Substitutions in a minibinder against an ArsR family regulator

The target was a DNA-binding transcriptional regulator of the ArsR family from Hyphomicrobiales, possibly a single domain of it.

Target sequence: MAHHTRLLILCILAEEEKTVGQIEDILGMQQAMVSQQLARLRLEGLVNTRREGRMIYYSVGHSGTVSLLQSLFVMLPDGAEQQG

Starting binder sequence: SHAEYYKLLSDKDKKRIIKILVPIFKDVLKNGSLTKSAHKKALRELDEIMGPKLSKKNIEIFIENFVSLF

The two are predicted to dock like this:
Amino acid sequence: MAHHTRLLILCILAEEEKTVGQIEDILGMQQAMVSQQLARLRLEGLVNTRREGRMIYYSVGHSGTVSLLQSLFVMLPDGAEQQG
Amino acid sequence: SHAEYYKLLSDKDKKRIIKILVPIFKDVLKNGSLTKSAHKKALRELDEIMGPKLSKKNIEIFIENFVSLF
């Protein structure tokens, strides 16, 4: 479950930067859960933060984009590549 | 294996794939499912990028797996 949540957060941030509240609204998740995932993603170097006044904006960098794609391609079945 | 296919993609193609996926993501979040027109558009655009290495069937599975995250 946490694995899918990180992928969803990366997808949201791939469009443009967002605050925790915006991510919560989009995903329909509680702030504590979203914040926990963002903290882990930031620790892993997959997202960056920018502070503007009292707001913190998260964004995905190159490594976050690569991580998202890698996860999606891992989900492909190897046997499905053959033509029918 | 398909798991390492992302390593063969240029940075430009990686970004193009993400830009194709973002509208899919938004449609699924808003509507609960992917619309027929959005699915057809995504398949065509992804096929242009991944078609040399991945069959249309695999690209459809890629889209369906992405949608299933929601």

All structures and outcomes described here were predicted by computation, and none was measured in an experiment.

Step 1 changed binder phenylalanine 70 to methionine, and predicted affinity stayed about the same. At the binder's C-terminal tip, the ring had rested on target Leu8, which methionine only grazed. The starting design remained the current lead.

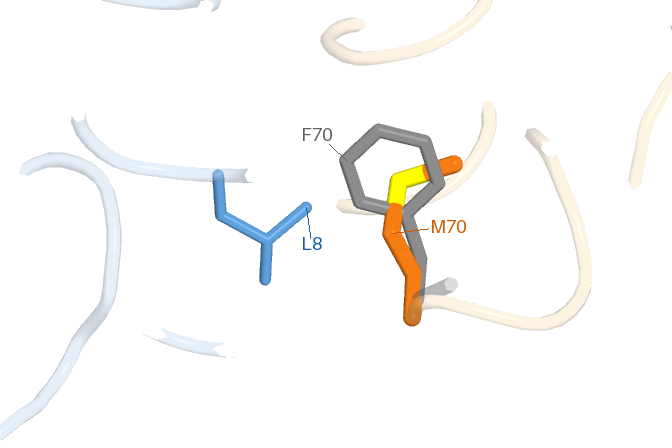
Phenylalanine 70 to methionine, with the old side chain in gray, the new one in orange and target Leu8 in blue. Throughout, dashed lines are the polar contacts of just the one model drawn; a bond that most other predictions lack is treated as absent in the text.

Step 2 combined leucine 54 to tyrosine, isoleucine 61 to tyrosine and phenylalanine 62 to lysine. The variant was predicted to bind worse and was dropped. In binder helix 4, Ile61 had lain against target Leu76 and Pro77, and Phe62 against target Leu72 and Phe73. The variant could not be placed reliably. A charge on this hydrophobic surface was a plausible cause, though it was not tested alone.

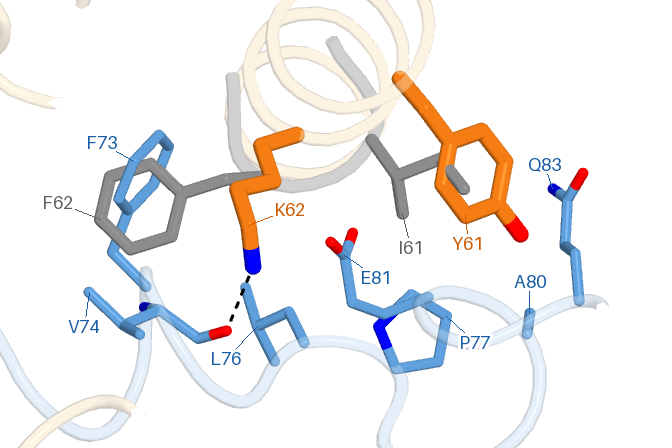
Phenylalanine 62 to lysine and isoleucine 61 to tyrosine, near target Phe73, Leu76 and Pro77.

Step 3 changed histidine 2 to asparagine, asparagine 58 to histidine and leucine 69 to phenylalanine. Predicted affinity was essentially unchanged, so the current lead stayed. Binder Asn2 preserved a hydrogen bond to the backbone of target Pro77, and His58 bonded there too, while both positions let go of target Glu81. Binder Phe69 gained target Leu72, but binder Ile17 lost target Leu69.

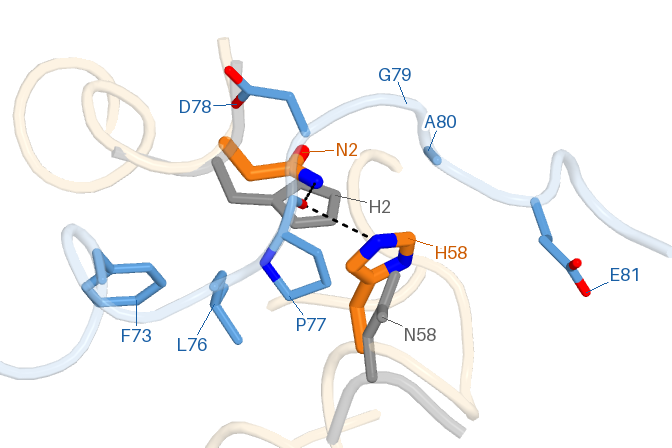
Histidine 2 to asparagine and asparagine 58 to histidine, beside target Leu76, Pro77, Asp78 and Glu81.

Step 4 introduced valine 22 to glutamine, phenylalanine 25 to arginine and asparagine 58 to tyrosine. The predicted gain was large, and this became the current lead. In binder helix 2, Gln22 stayed against target Glu15 and added a hydrogen bond to the backbone of target Cys11. Binder Arg25 gave up target Leu8, kept Cys11 and Ile12, and formed a salt bridge with Glu15. Arginine can suit such a boundary, with a stem for nonpolar neighbours and a charged tip for an acid. Binder Tyr58 lost the contacts with target Ala80 and Glu81 and only brushed Leu76. The helix 2 pair seemed the likelier source of the gain, but this step did not separate the three.

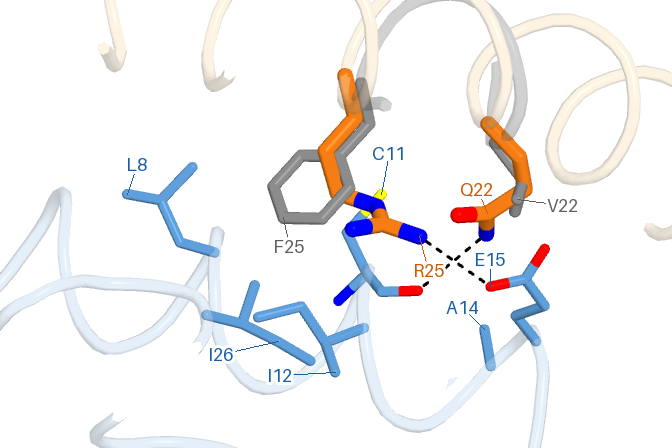
Phenylalanine 25 to arginine and valine 22 to glutamine, with target Leu8, Cys11, Ile12 and Glu15.

Step 5, proline 52 to aspartate, made no appreciable difference in silico and was not kept. Neither residue engaged the target from this site in binder helix 3.

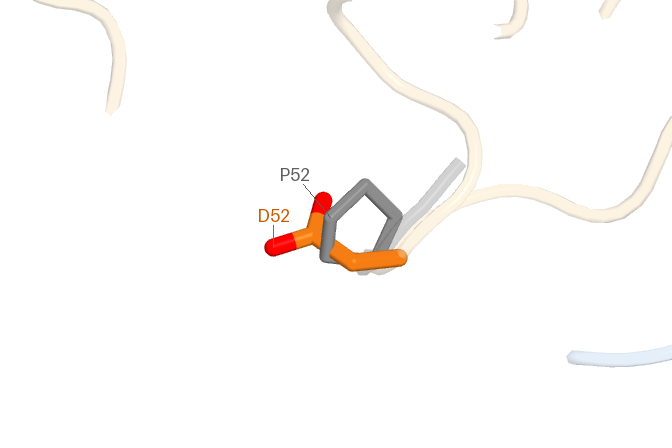
Proline 52 to aspartate, with no target residue near enough to draw.

Step 6 paired alanine 38 to valine with phenylalanine 70 to methionine. Predicted affinity decreased sharply, and the pair was set aside. Binder Ala38, in helix 3, had made no lasting target contact, while Phe70 had touched target Leu8. No dependable complex emerged, so contacts could not explain the loss.

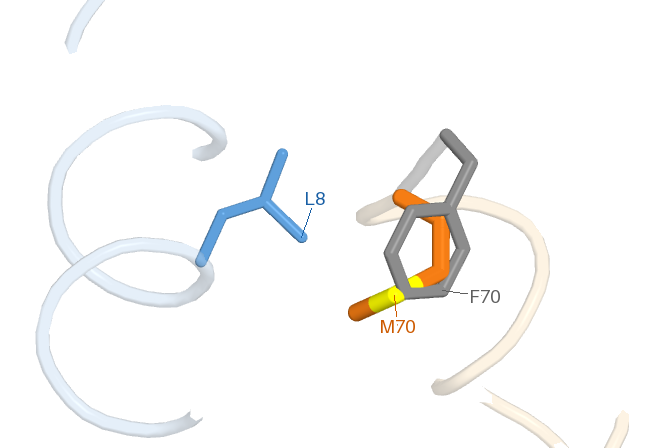
Phenylalanine 70 to methionine near target Leu8, with the variant overlaid on the earlier design's pose.

Step 7 changed leucine 29 to valine in binder helix 2, and the variant underperformed the current lead in silico. Leucine had skimmed target Ile26 and Leu27, whereas valine settled on Ile26. The firmer contact did not help, perhaps because a beta-branched residue is less suited to a helix. Leucine stayed.

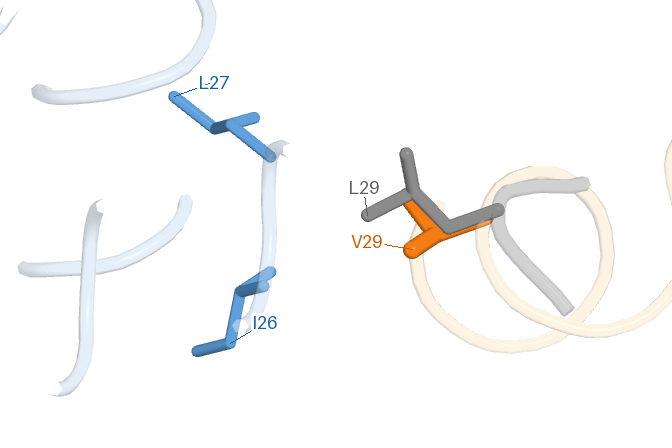
Leucine 29 to valine, beside target Ile26 and Leu27.

Step 8 combined glutamine 22 to isoleucine, aspartate 27 to asparagine and valine 67 to isoleucine. Predicted affinity was much lower, and none was retained. Binder Ile22 lay against target Ala14 and Glu15, but its side chain could not hydrogen bond to the Cys11 backbone. Binder positions 27 and 67 stayed off the target, and binder Leu69 lost target Met75. The missing bond may have contributed.

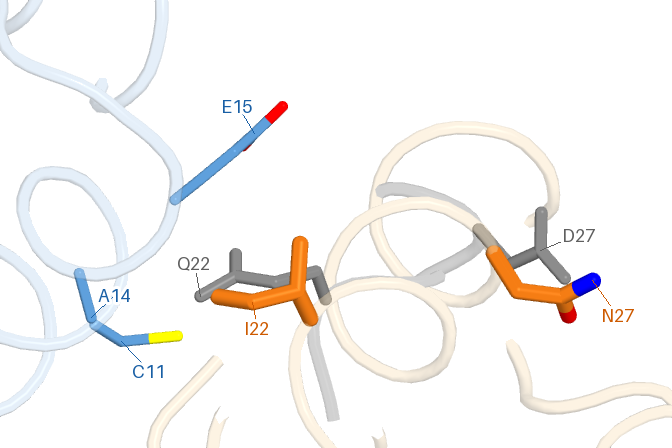
Glutamine 22 to isoleucine and aspartate 27 to asparagine, with target Cys11, Ala14 and Glu15.

Step 9 paired leucine 43 to arginine with phenylalanine 70 to methionine. A large predicted loss ruled the pair out. Position 43, in binder helix 3, had no regular target partner before or after, yet the binder shifted. Its residue 70 left target Leu8 and made a backbone hydrogen bond to target His3, while binder Tyr6 lost its bond to target Gln70.

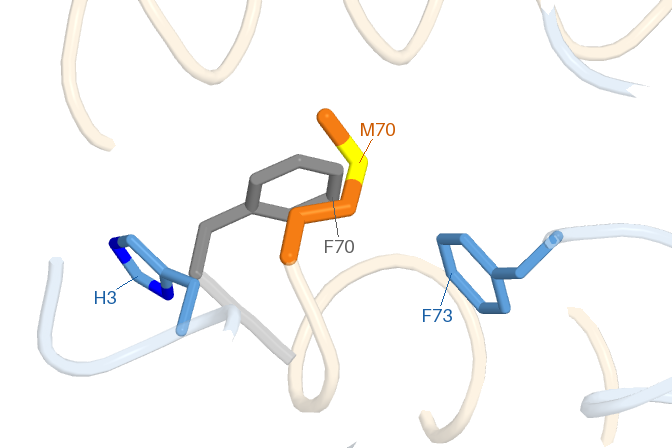
Phenylalanine 70 to methionine with target His3 and Phe73, the old binder overlaid on the new pose.

Step 10 changed serine 1 to methionine, alanine 3 to leucine and phenylalanine 62 to tryptophan. This variant was predicted to bind far worse and was discarded. Each larger side chain found an extra partner: binder Met1 reached target Glu81, Leu3 reached target Gln70, and Trp62 reached target Leu76. Meanwhile binder Lys14 lost target Val66, and binder Leu54 lost target Phe73. The added bulk may have disturbed the fit, though the contacts did not account for so large a loss.

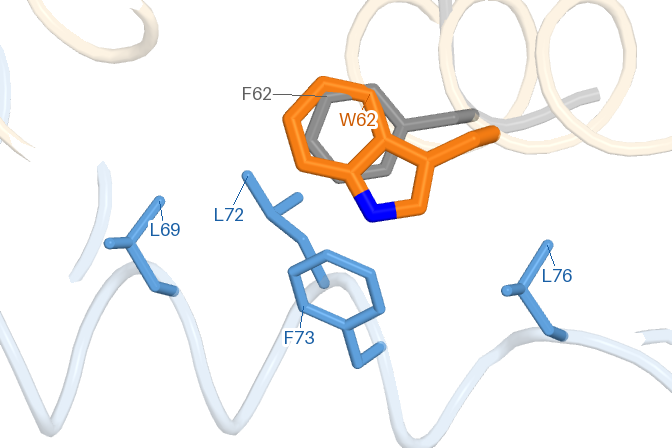
Phenylalanine 62 to tryptophan, among target Leu69, Leu72, Phe73 and Leu76.

Step 11 tried tyrosine 6 to isoleucine with glutamine 22 to asparagine. Predicted affinity decreased greatly, leaving the current lead in place. Tyr6, in binder helix 1, had covered target Val66, Gln70 and Phe73 and hydrogen bonded to Gln70. The variant's placement was uncertain, but isoleucine lacks both ring and hydroxyl, and asparagine may have been too short to reach target Cys11.

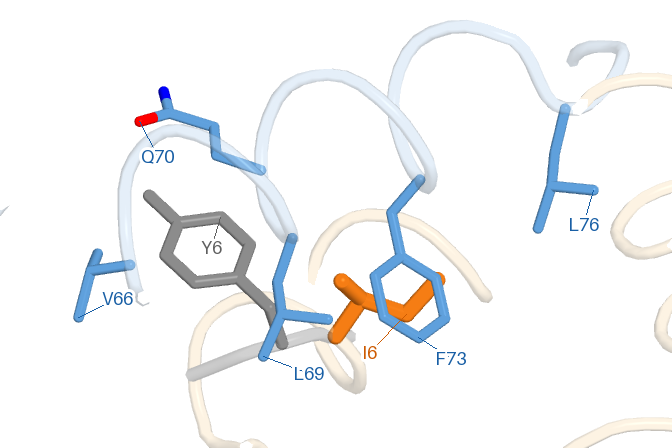
Tyrosine 6 to isoleucine near target Val66, Gln70 and Phe73, with the variant overlaid on the earlier design's pose.

Step 12 paired alanine 38 to valine with leucine 43 to arginine. The variant outperformed the current lead in silico and replaced it. Neither helix 3 position held a contact with the target. Elsewhere, binder Ile18 gained target Thr65 and binder Phe62 gained target Leu76, while binder Leu54 lost target Phe73. The effect was presumably indirect, perhaps through the way the binder's helices sat together.

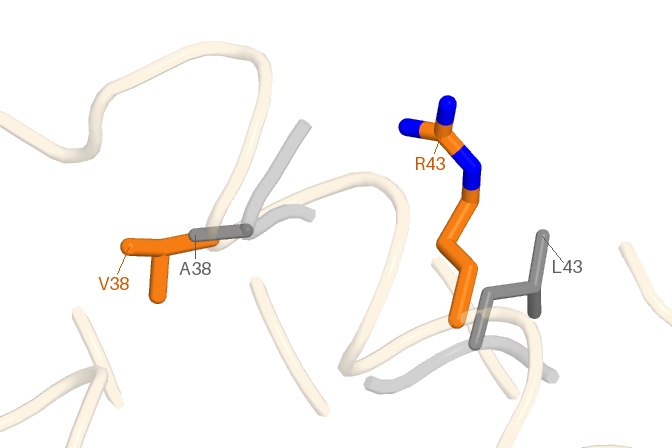
Alanine 38 to valine and leucine 43 to arginine, with no target residue close enough to show.

Step 13 changed arginine 25 to phenylalanine. Predicted affinity was far lower, so arginine stayed. This reversion removed the charge that had paired with target Glu15, and the binder no longer had a well-defined position. As a single substitution, it showed that the current lead depended on Arg25, probably for that salt bridge.

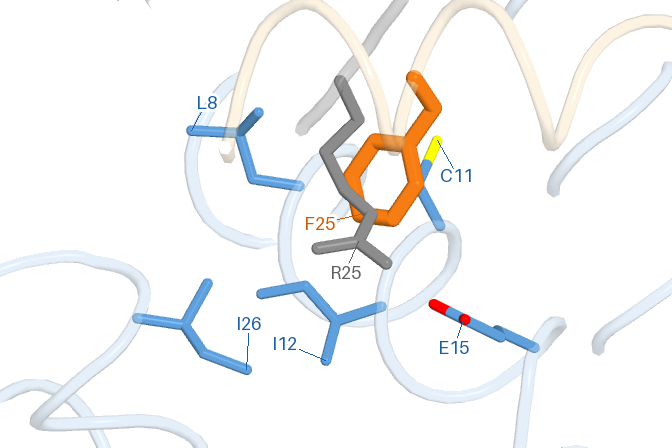
Arginine 25 to phenylalanine, with target Leu8, Cys11, Ile12 and Glu15.

Step 14 combined histidine 2 to leucine, tyrosine 6 to phenylalanine and isoleucine 18 to leucine. The result was a predicted loss and was not carried forward. Binder Leu18 kept the same partners, and positions 2 and 6 still lay against the target, but their respective hydrogen bonds to the target's Pro77 backbone and Gln70 disappeared. Nonpolar contact may have been a poor replacement for those bonds.

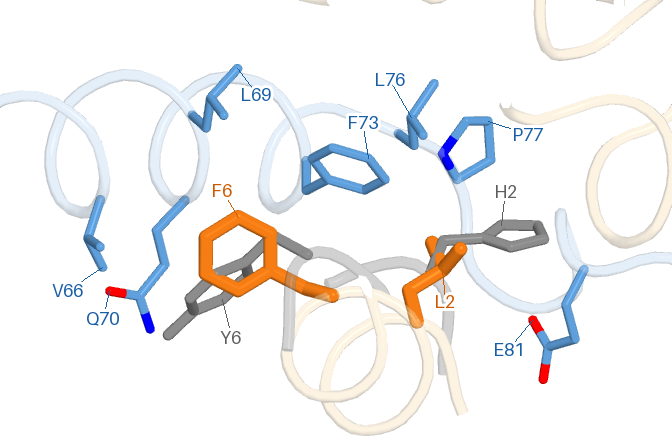
Histidine 2 to leucine and tyrosine 6 to phenylalanine, near target Gln70, Phe73, Leu76 and Pro77.

Step 15 changed phenylalanine 70 to methionine. Predicted affinity increased, making this the current lead. Both side chains rested on target Leu8, so the contacts offered no explanation. The same substitution had been neutral in the starting design and part of large predicted losses with either Val38 or Arg43 alone. Its value apparently depended on having both in the binder.

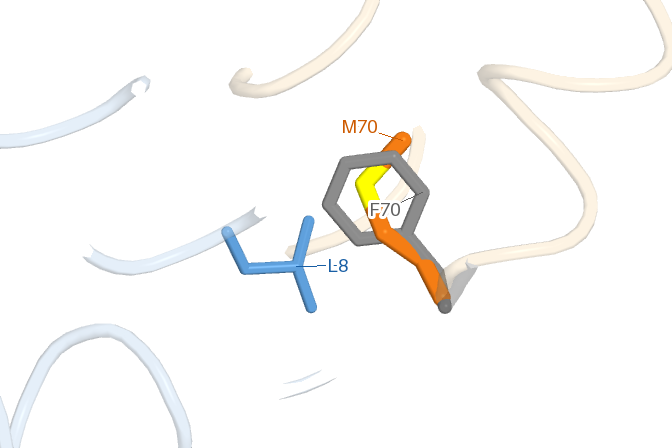
Phenylalanine 70 to methionine, next to target Leu8.

Step 16, lysine 14 to glutamate, left predicted affinity about level and was not adopted. This residue in binder helix 2 kept target Leu69 and lost Val66. Tolerance of the reversal suggested that charge mattered little here.

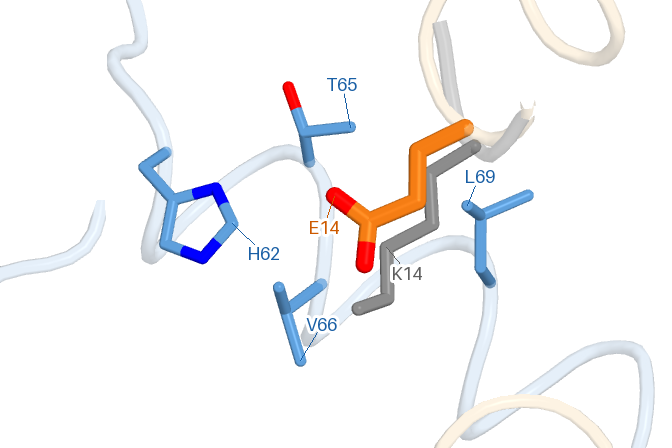
Lysine 14 to glutamate, with target His62, Thr65, Val66 and Leu69.

Step 17 paired aspartate 11 to serine with phenylalanine 66 to valine. The design was predicted to bind worse and was dropped. Binder Asp11 had only a glancing contact with target His62, which serine lost. In binder helix 4, Phe66 had spanned target Cys11 and Leu72, whereas valine reached only Leu72 and was probably too small to bridge them.

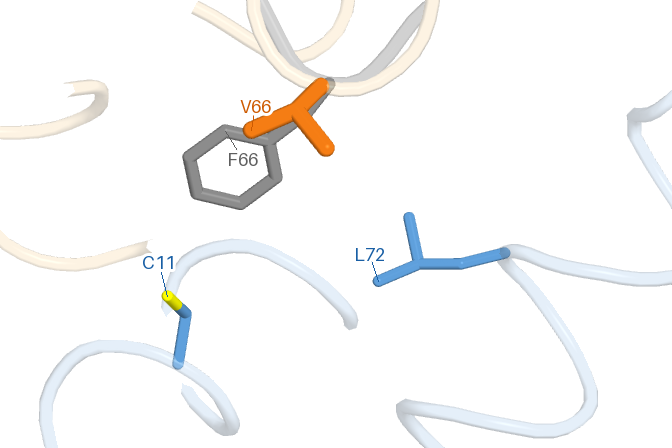
Phenylalanine 66 to valine, with target Cys11 and Leu72.

Step 18 changed lysine 26 to glycine, and predicted affinity was lower. The binder lost a salt bridge to target Glu15, and glycine may also have loosened helix 2. Lysine was retained.

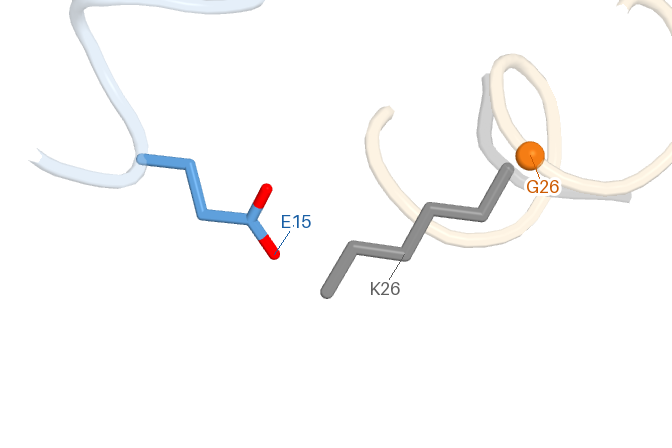
Lysine 26 to glycine, near target Glu15.

Step 19 combined glutamine 22 to asparagine, leucine 29 to phenylalanine and tyrosine 58 to lysine. It underperformed by a wide margin in silico and was rejected. Binder Asn22 still touched target Glu15 but made no bond to the Cys11 backbone, and binder Arg25 also lost Cys11. Binder Phe29 leaned on target Ile26, while Lys58 scarcely reached target Pro77, where tyrosine had rested. The result fitted a need for glutamine's length at position 22 without isolating it.

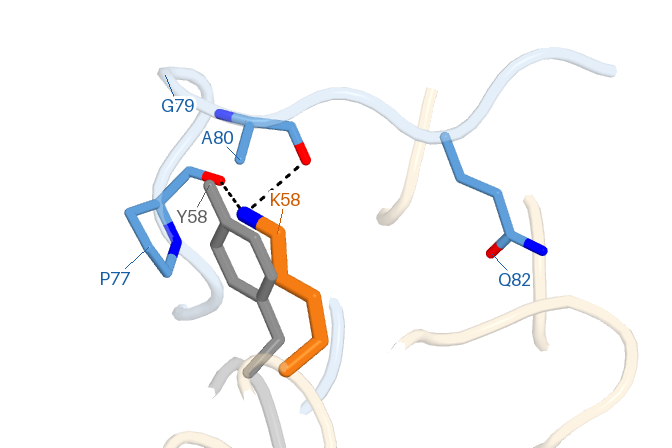
Tyrosine 58 to lysine, beside target Pro77, Gly79, Ala80 and Gln82.

The best design overall came from step 15. It carried valine 22 to glutamine, phenylalanine 25 to arginine, alanine 38 to valine, leucine 43 to arginine, asparagine 58 to tyrosine and phenylalanine 70 to methionine. Its predicted affinity was far higher than that of the starting design, and its interface was modelled with confidence.

Final binder sequence: SHAEYYKLLSDKDKKRIIKILQPIRKDVLKNGSLTKSVHKKARRELDEIMGPKLSKKYIEIFIENFVSLM

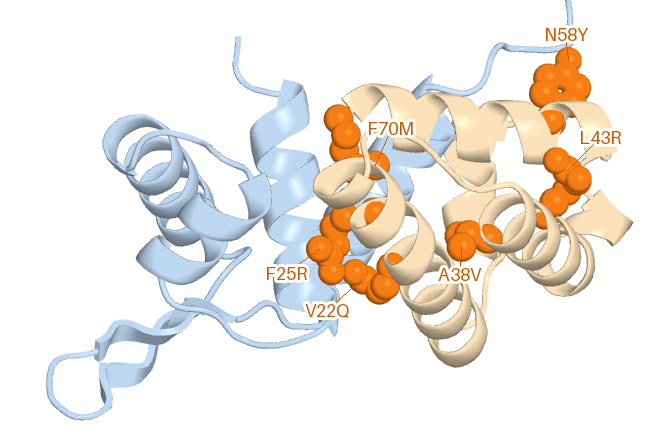
The whole final complex, with the target in pale blue, the binder in pale orange and the side chains that differ from the start as orange spheres.

The predictions favored a binder that covered the target's hydrophobic surface and placed polar groups at its edges. Binder Tyr5, Leu9, Met50 and Phe62 gathered around target Phe73, and binder Ile17 and Ile18 covered target Leu69. Binder Ile61 met target Leu76 and Pro77, while the large ring of binder Phe66 linked target Cys11 and Leu72. Near target Glu15, the preferred binder residues were the positively charged Arg25 and Lys26, each supported by a single substitution. Evidence from combined substitutions also favored hydrogen bonding side chains: Gln22 for the target's Cys11 backbone, Tyr6 for its Gln70, and histidine or asparagine at position 2 for its Pro77 backbone.

Designs fared worse in the predictions when they removed these polar groups, shortened binder position 29 or 66 to valine, or included lysine or tryptophan at position 62. Extra contact alone was no guarantee of a predicted gain. Binder Val38, Arg43 and Met70 were favored as a set, and Met70 with only one of the other two was a combination to avoid.